Side-chain replacements in a nanobody designed against holo-[acyl-carrier-protein] synthase

The starting design was a 112-residue nanobody (VHH) that sat across neighbouring helices and loops of holo-[acyl-carrier-protein] synthase from Bacillales.

Target sequence: MIYGIGTDLVELKRFQSIDLQRFALRICTKEEIERLPHHPTRFLESLAGRFAAKEAFSKACGTGIGAKLGWLDIEILPNQDGKPVLQIAKQAKMRLFPGKEVHAHVSITHTESYAMAMVVLEEIHNHS

Starting nanobody: EVQLVESGGGLVQAGGSLRLSCVASGINIETLFLAWYRQPPGNERDWVATIFLDSTHYADSVKGRFTVSRDNAKNTLYLQMNSLEPEDTATYYCWDLQHKIWGQGTLVTVSS

Co-folded model of the target and the binder:
């Protein structure tokens, strides 16, 4: 059963005038930073896509980023096929979905000018 | 005015070493995503190495031989090049992702 859905669209040029190190440290885990693409062209697209995905997740939850959900509670890393996989810190999952089993699915796309992400939350029901 | 100025290029024999410098003015390099590129004679610019925060990345052709680093106090980006090969002959450029600014380049020639 679909528990929630969120999308976010981000213009890449907004990252050209910010403190990129401070931004990346605020929104990315250490593992996410180490796994960013090595080519400069792809770096900005990947960072923007990750930001969009975390925003989309927060919208799917209906909370936004705040007291129940921080940027670093969300980790998005590629699997062996390069597909992004979204994981939620255990403590945040307990705050967001008490007594429920919820799985997050993410898709990220980008152009030279924009990054977009979509998150679908799936609630898993037990028989009762 | 934001500027990047490369230096340290020259002629070196195969197997030798050079250290390139890129001095920034008008900006603080600590906050930047910085890269080294090189342009071999008659070819397009190729990516060489990137530094962002503590994270460094290298093109396969230079991995293990080249090291990128920075000195924030001197506002300077470095490229240490070891075990140089004739194929490393190129004009080397530093590049700032956020301002889309190139330096003027420094020529490295590796003789066999």

All complexes were modelled, and all binding outcomes were predicted from them rather than measured. Numbering is sequential along each chain and follows no antibody scheme.

In CDR1, binder T31 touched target D19, and F33 lay against target P40 and F43. In CDR2, F52 and L53 covered a largely nonpolar patch including target L20, A24, L25 and I33, while T50 and H57 met target H38. Framework Y37 and W47 joined CDR3 W95 around target P40, and CDR3 Q98 reached target I18 and L20. Each round began from the best design so far, termed the parent sequence.

Round 1 combined F33→M and Q98→F. Binder F33 had touched target P40 and F43, while Q98 had contacted target L20 and hydrogen-bonded to the I18 backbone. Binding was expected to decrease sharply relative to the parent sequence. No reliable complex emerged, and neither replacement could be singled out as the cause.

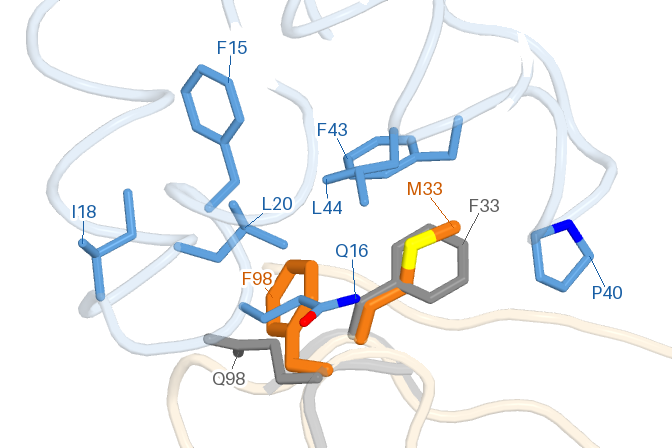
F33→M and Q98→F on the parent pose near target I18, L20, P40 and F43, with old side chains gray, new ones orange and target residues blue. Here and below, any dashes link polar atoms that lie close in one sampled model; some don't hold up in repeat predictions, and the text doesn't count them.

Round 2 paired F33→H, at the same ring, with T50→L, where the threonine had hydrogen-bonded to the target H38 backbone. The nanobody became a far weaker predicted binder and could not be placed with confidence. A polar ring in a nonpolar site, or the missing hydroxyl, may have been responsible.

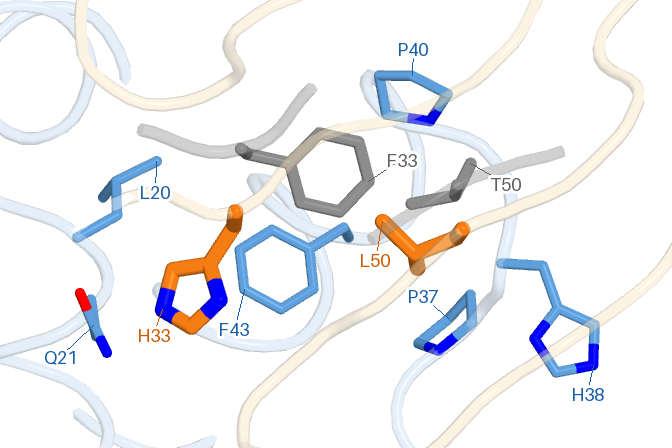
F33→H and T50→L near target H38, P40 and F43.

Round 3 introduced W95→T and K100→R in CDR3, where the tryptophan had rested on target P40 and the lysine had grazed target Q16. The predicted effect was favorable, and both were carried forward. Binder T95 still touched target P40, while R100 lay against it and hydrogen-bonded to the target backbone at P40 and T41. Binder F33 shifted from target P40 toward L20 and Q21. Arginine's several hydrogen-bond donors plausibly suited the backbone carbonyls, although its contribution was not isolated.

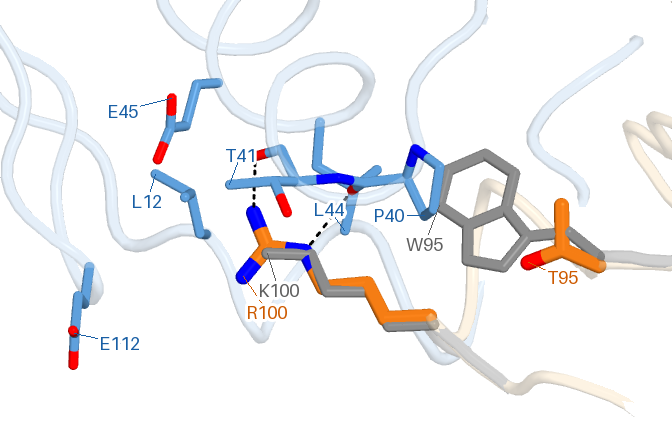
W95→T and K100→R near target P40, T41 and L44, with the old binder overlaid on the new pose.

Round 4 made L53→Y in CDR2 and L97→F in CDR3. Binder L53 had touched target Q21 and L25, and L97 had touched target H38, H39, P40 and F43. The prediction pointed to a large loss in affinity. The tyrosine kept only target L25, the phenylalanine lost both histidines, and binder Q98, H99 and R100 each lost a hydrogen bond. The bulkier rings may have pushed CDR3 out of position.

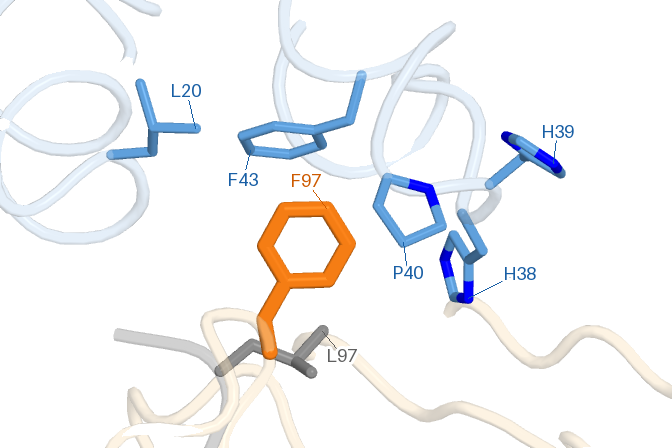
L97→F near target H38, H39, P40 and F43, with the old binder overlaid on the new pose.

Round 5 tested F33→L alone, replacing a ring that now lay against target L20, Q21 and F43. Binding was expected to fall far below that of the parent sequence, and no dependable pose was found. Because leucine is also nonpolar, this position probably needed phenylalanine's size or flat shape as well.

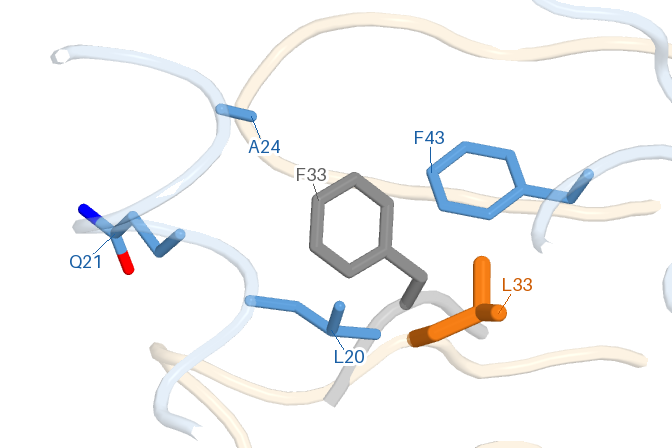
F33→L near target L20, Q21, A24 and F43.

Round 6 made R100→Y, where the arginine had hydrogen-bonded to the backbone of target P40 and T41. The variant was predicted to be a much weaker binder, and its placement was uncertain. A rigid ring may have fitted poorly where a flexible chain had lain.

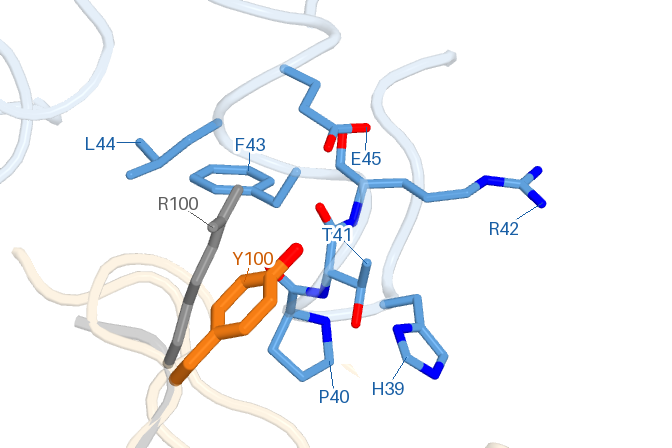
R100→Y on the parent pose near target P40, T41 and L44.

Round 7 introduced Q98→V. The glutamine had touched target L20 and hydrogen-bonded to the target backbone at F15 and I18. The computed effect on binding was strongly unfavorable. Valine contacted target L20 and F43, but its side chain cannot form hydrogen bonds, and nonpolar packing apparently did not compensate.

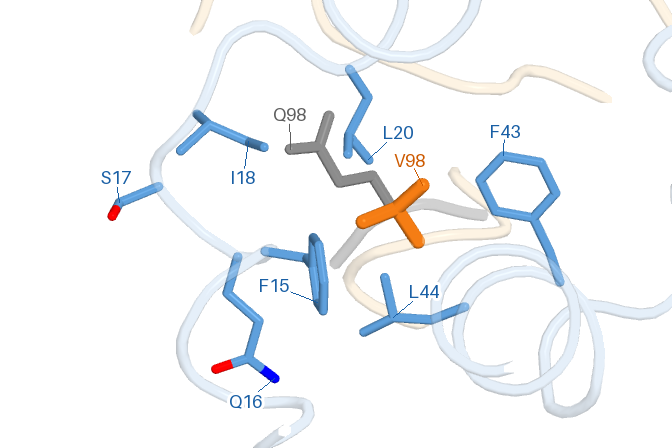
Q98→V near target F15, I18, L20 and F43.

Round 8 combined F33→L, beside target L20, Q21 and F43, with D96→L, at a CDR3 position lacking steady target contact. A large loss in affinity was predicted. No credible complex formed, as with F33→L alone, so the effect of D96→L remained unknown.

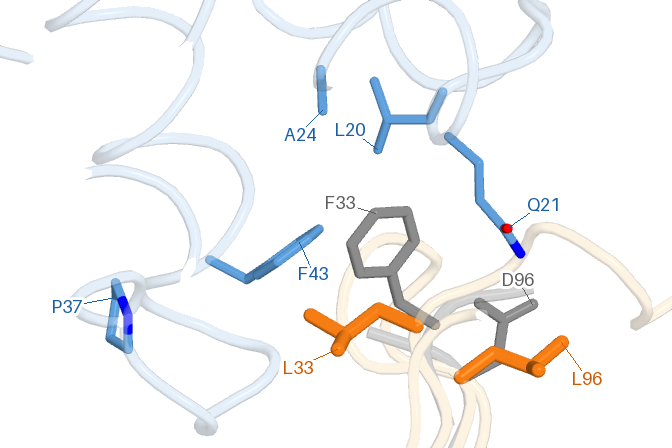
F33→L and D96→L on the parent pose near target L20, Q21 and F43.

Round 9 made L32→N in CDR1 and H57→Q in CDR2. The backbone of binder L32 had hydrogen-bonded to target Q21, and H57 had touched target E34 and H38. Binding was expected to increase, and both replacements entered the parent sequence. Binder N32 kept the backbone bond, and Q57 kept target H38. Binder T31, F33 and Y37 gained contacts with target D19, A24 and H38, respectively. The interface may have settled more closely, but the replaced residues' own contacts did not explain the gain.

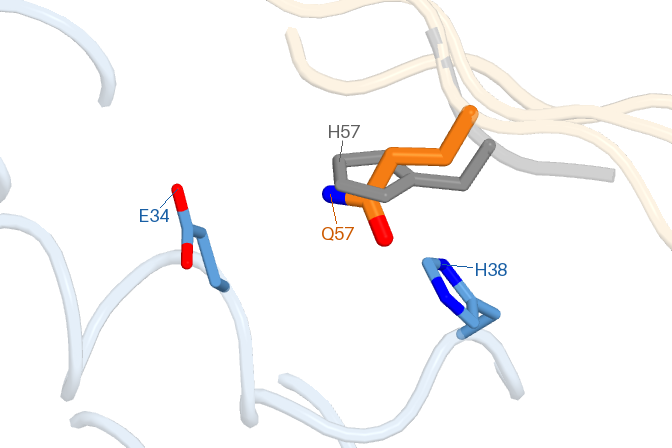
H57→Q near target E34 and H38.

Round 10 paired F33→S with D96→P. The ring had contacted target L20, Q21, A24 and F43, while the aspartate had only brushed target P40. The nanobody became a far weaker predicted binder, with no trustworthy pose. Serine offers little packing surface and proline could have distorted CDR3, but these effects were not separable.

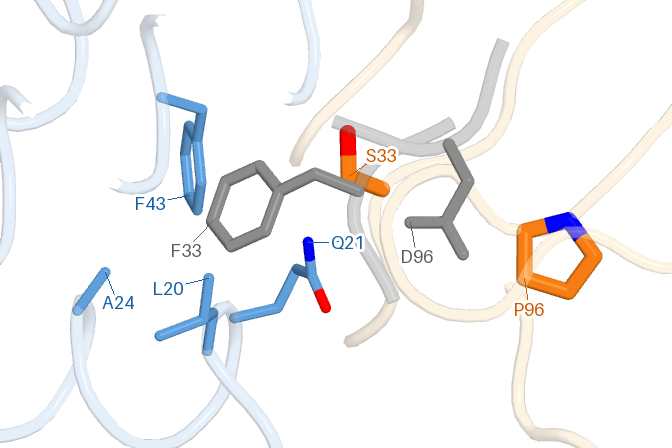
F33→S and D96→P with target L20, Q21, A24 and F43.

Round 11 introduced S55→L in CDR2, where the serine had made no persistent target contact. The predicted effect was favorable, and the replacement was retained. Leucine lay against target E34, and binder Q57 gained a hydrogen bond to that residue's backbone. The longer side chain probably extended the interface by covering the nonpolar stem of the glutamate.

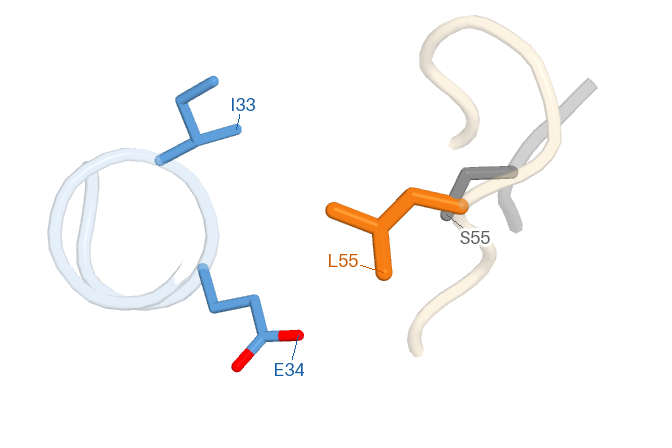
S55→L near target I33 and E34.

Round 12 tested F52→Y, where the CDR2 phenylalanine had touched target Q21, L25 and I33. The modelling indicated a large loss in affinity and gave no reliable arrangement. The added hydroxyl may have lacked room or a hydrogen-bond partner on this mostly nonpolar surface.

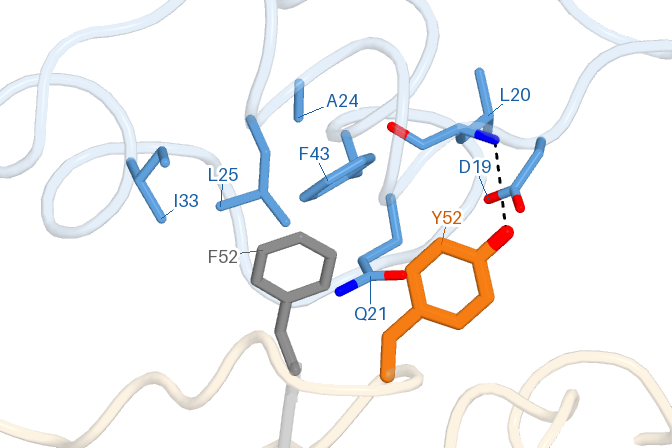
F52→Y near target Q21, L25 and I33.

Round 13 combined F33→L and L97→F. Binder F33 had contacted target L20, A24, I33, L36 and F43, and L97 had contacted target H38, H39, P40 and F43. Binding was expected to decrease greatly. Both new side chains lay against target P40 and L44, while binder Y37 and T50 lost interactions with target H38. The nanobody had probably shifted away from a better fit.

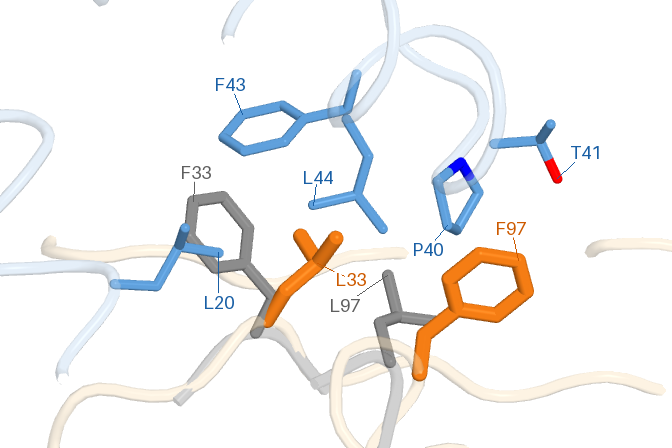
F33→L and L97→F near target P40, F43 and L44, with the old binder overlaid on the new pose.

Round 14 made F52→M, replacing the ring beside target Q21, L25 and I33. The nanobody became a tighter predicted binder, and this variant became the parent sequence. Methionine contacted target I33, L36 and F43, while binder F33 gave up the first two and binder L53 gained target I33. A flexible nonpolar chain probably followed this surface better than either aromatic ring.

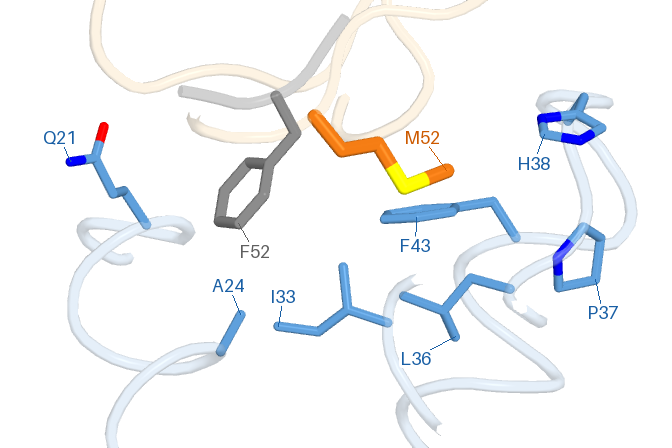
F52→M near target I33, L36 and F43.

Round 15 introduced T31→Y in CDR1, where the threonine had only skimmed target D19, L20 and Q21. The predicted effect on binding was essentially null, and the parent sequence was kept. Tyrosine merely grazed target Q21, suggesting a peripheral position with room to spare.

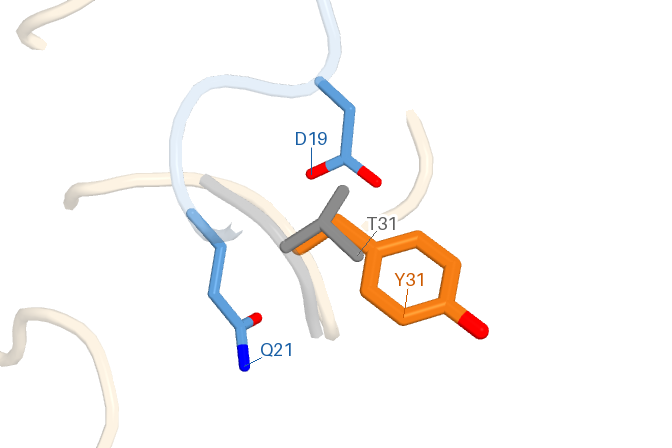
T31→Y near target D19 and Q21.

Round 16 tested R100→Q. The arginine had touched target P40, T41 and L44 and hydrogen-bonded to the backbone of the first two. The prediction suggested no real difference in affinity, so arginine stayed. Glutamine lost those bonds but still contacted target P40 and L44. Given the earlier tyrosine result, a flexible fit may have mattered more here than the hydrogen bonds.

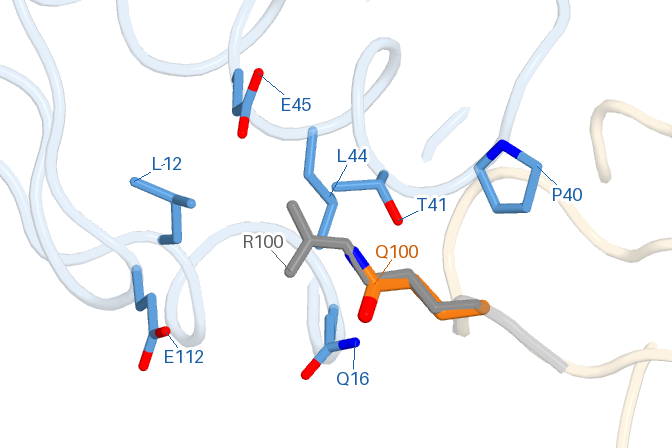
R100→Q near target P40, T41 and L44.

The best design overall came from round 14 and carried L32→N, F52→M, S55→L, H57→Q, W95→T and K100→R. Its interface was modelled with confidence, and its predicted binding was far better than that of the starting design.

Final nanobody: EVQLVESGGGLVQAGGSLRLSCVASGINIETNFLAWYRQPPGNERDWVATIMLDLTQYADSVKGRFTVSRDNAKNTLYLQMNSLEPEDTATYYCTDLQHRIWGQGTLVTVSS

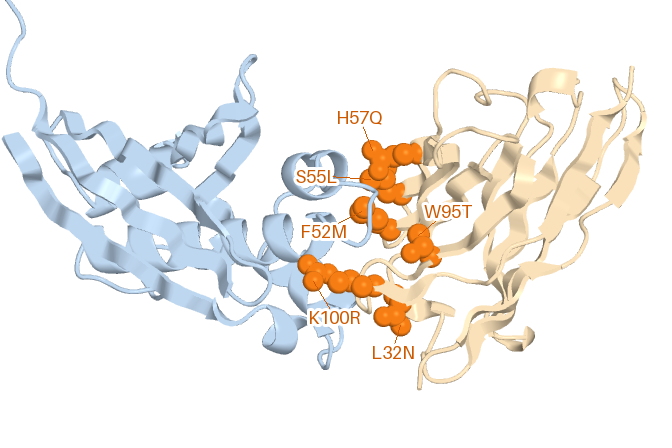
The final complex, with the target pale blue, the binder pale orange and side chains that differ from the start as orange spheres.

The predictions favored a binder that covered the target's nonpolar patch and hydrogen-bonded to the backbone around it. The patch was best served by binder phenylalanine 33 against target L20, A24 and F43, and flexible methionine 52 against target I33, L36 and F43. Leucines suited binder positions 53, 55 and 97, beside target L25, E34 and the H38–P40 loop, respectively. Among polar contacts, the predictions favored binder glutamine 98 against the target F15 and I18 backbone, and a long, flexible arginine or glutamine at binder position 100. Binder Y37, T50, Q57 and H99 supplied further hydrogen bonds, although none was tested alone. The predictions argued against removing the phenylalanine at binder position 33, placing tyrosine at 52 or 100, making 98 nonpolar, or putting aromatic rings at 53 and 97 together.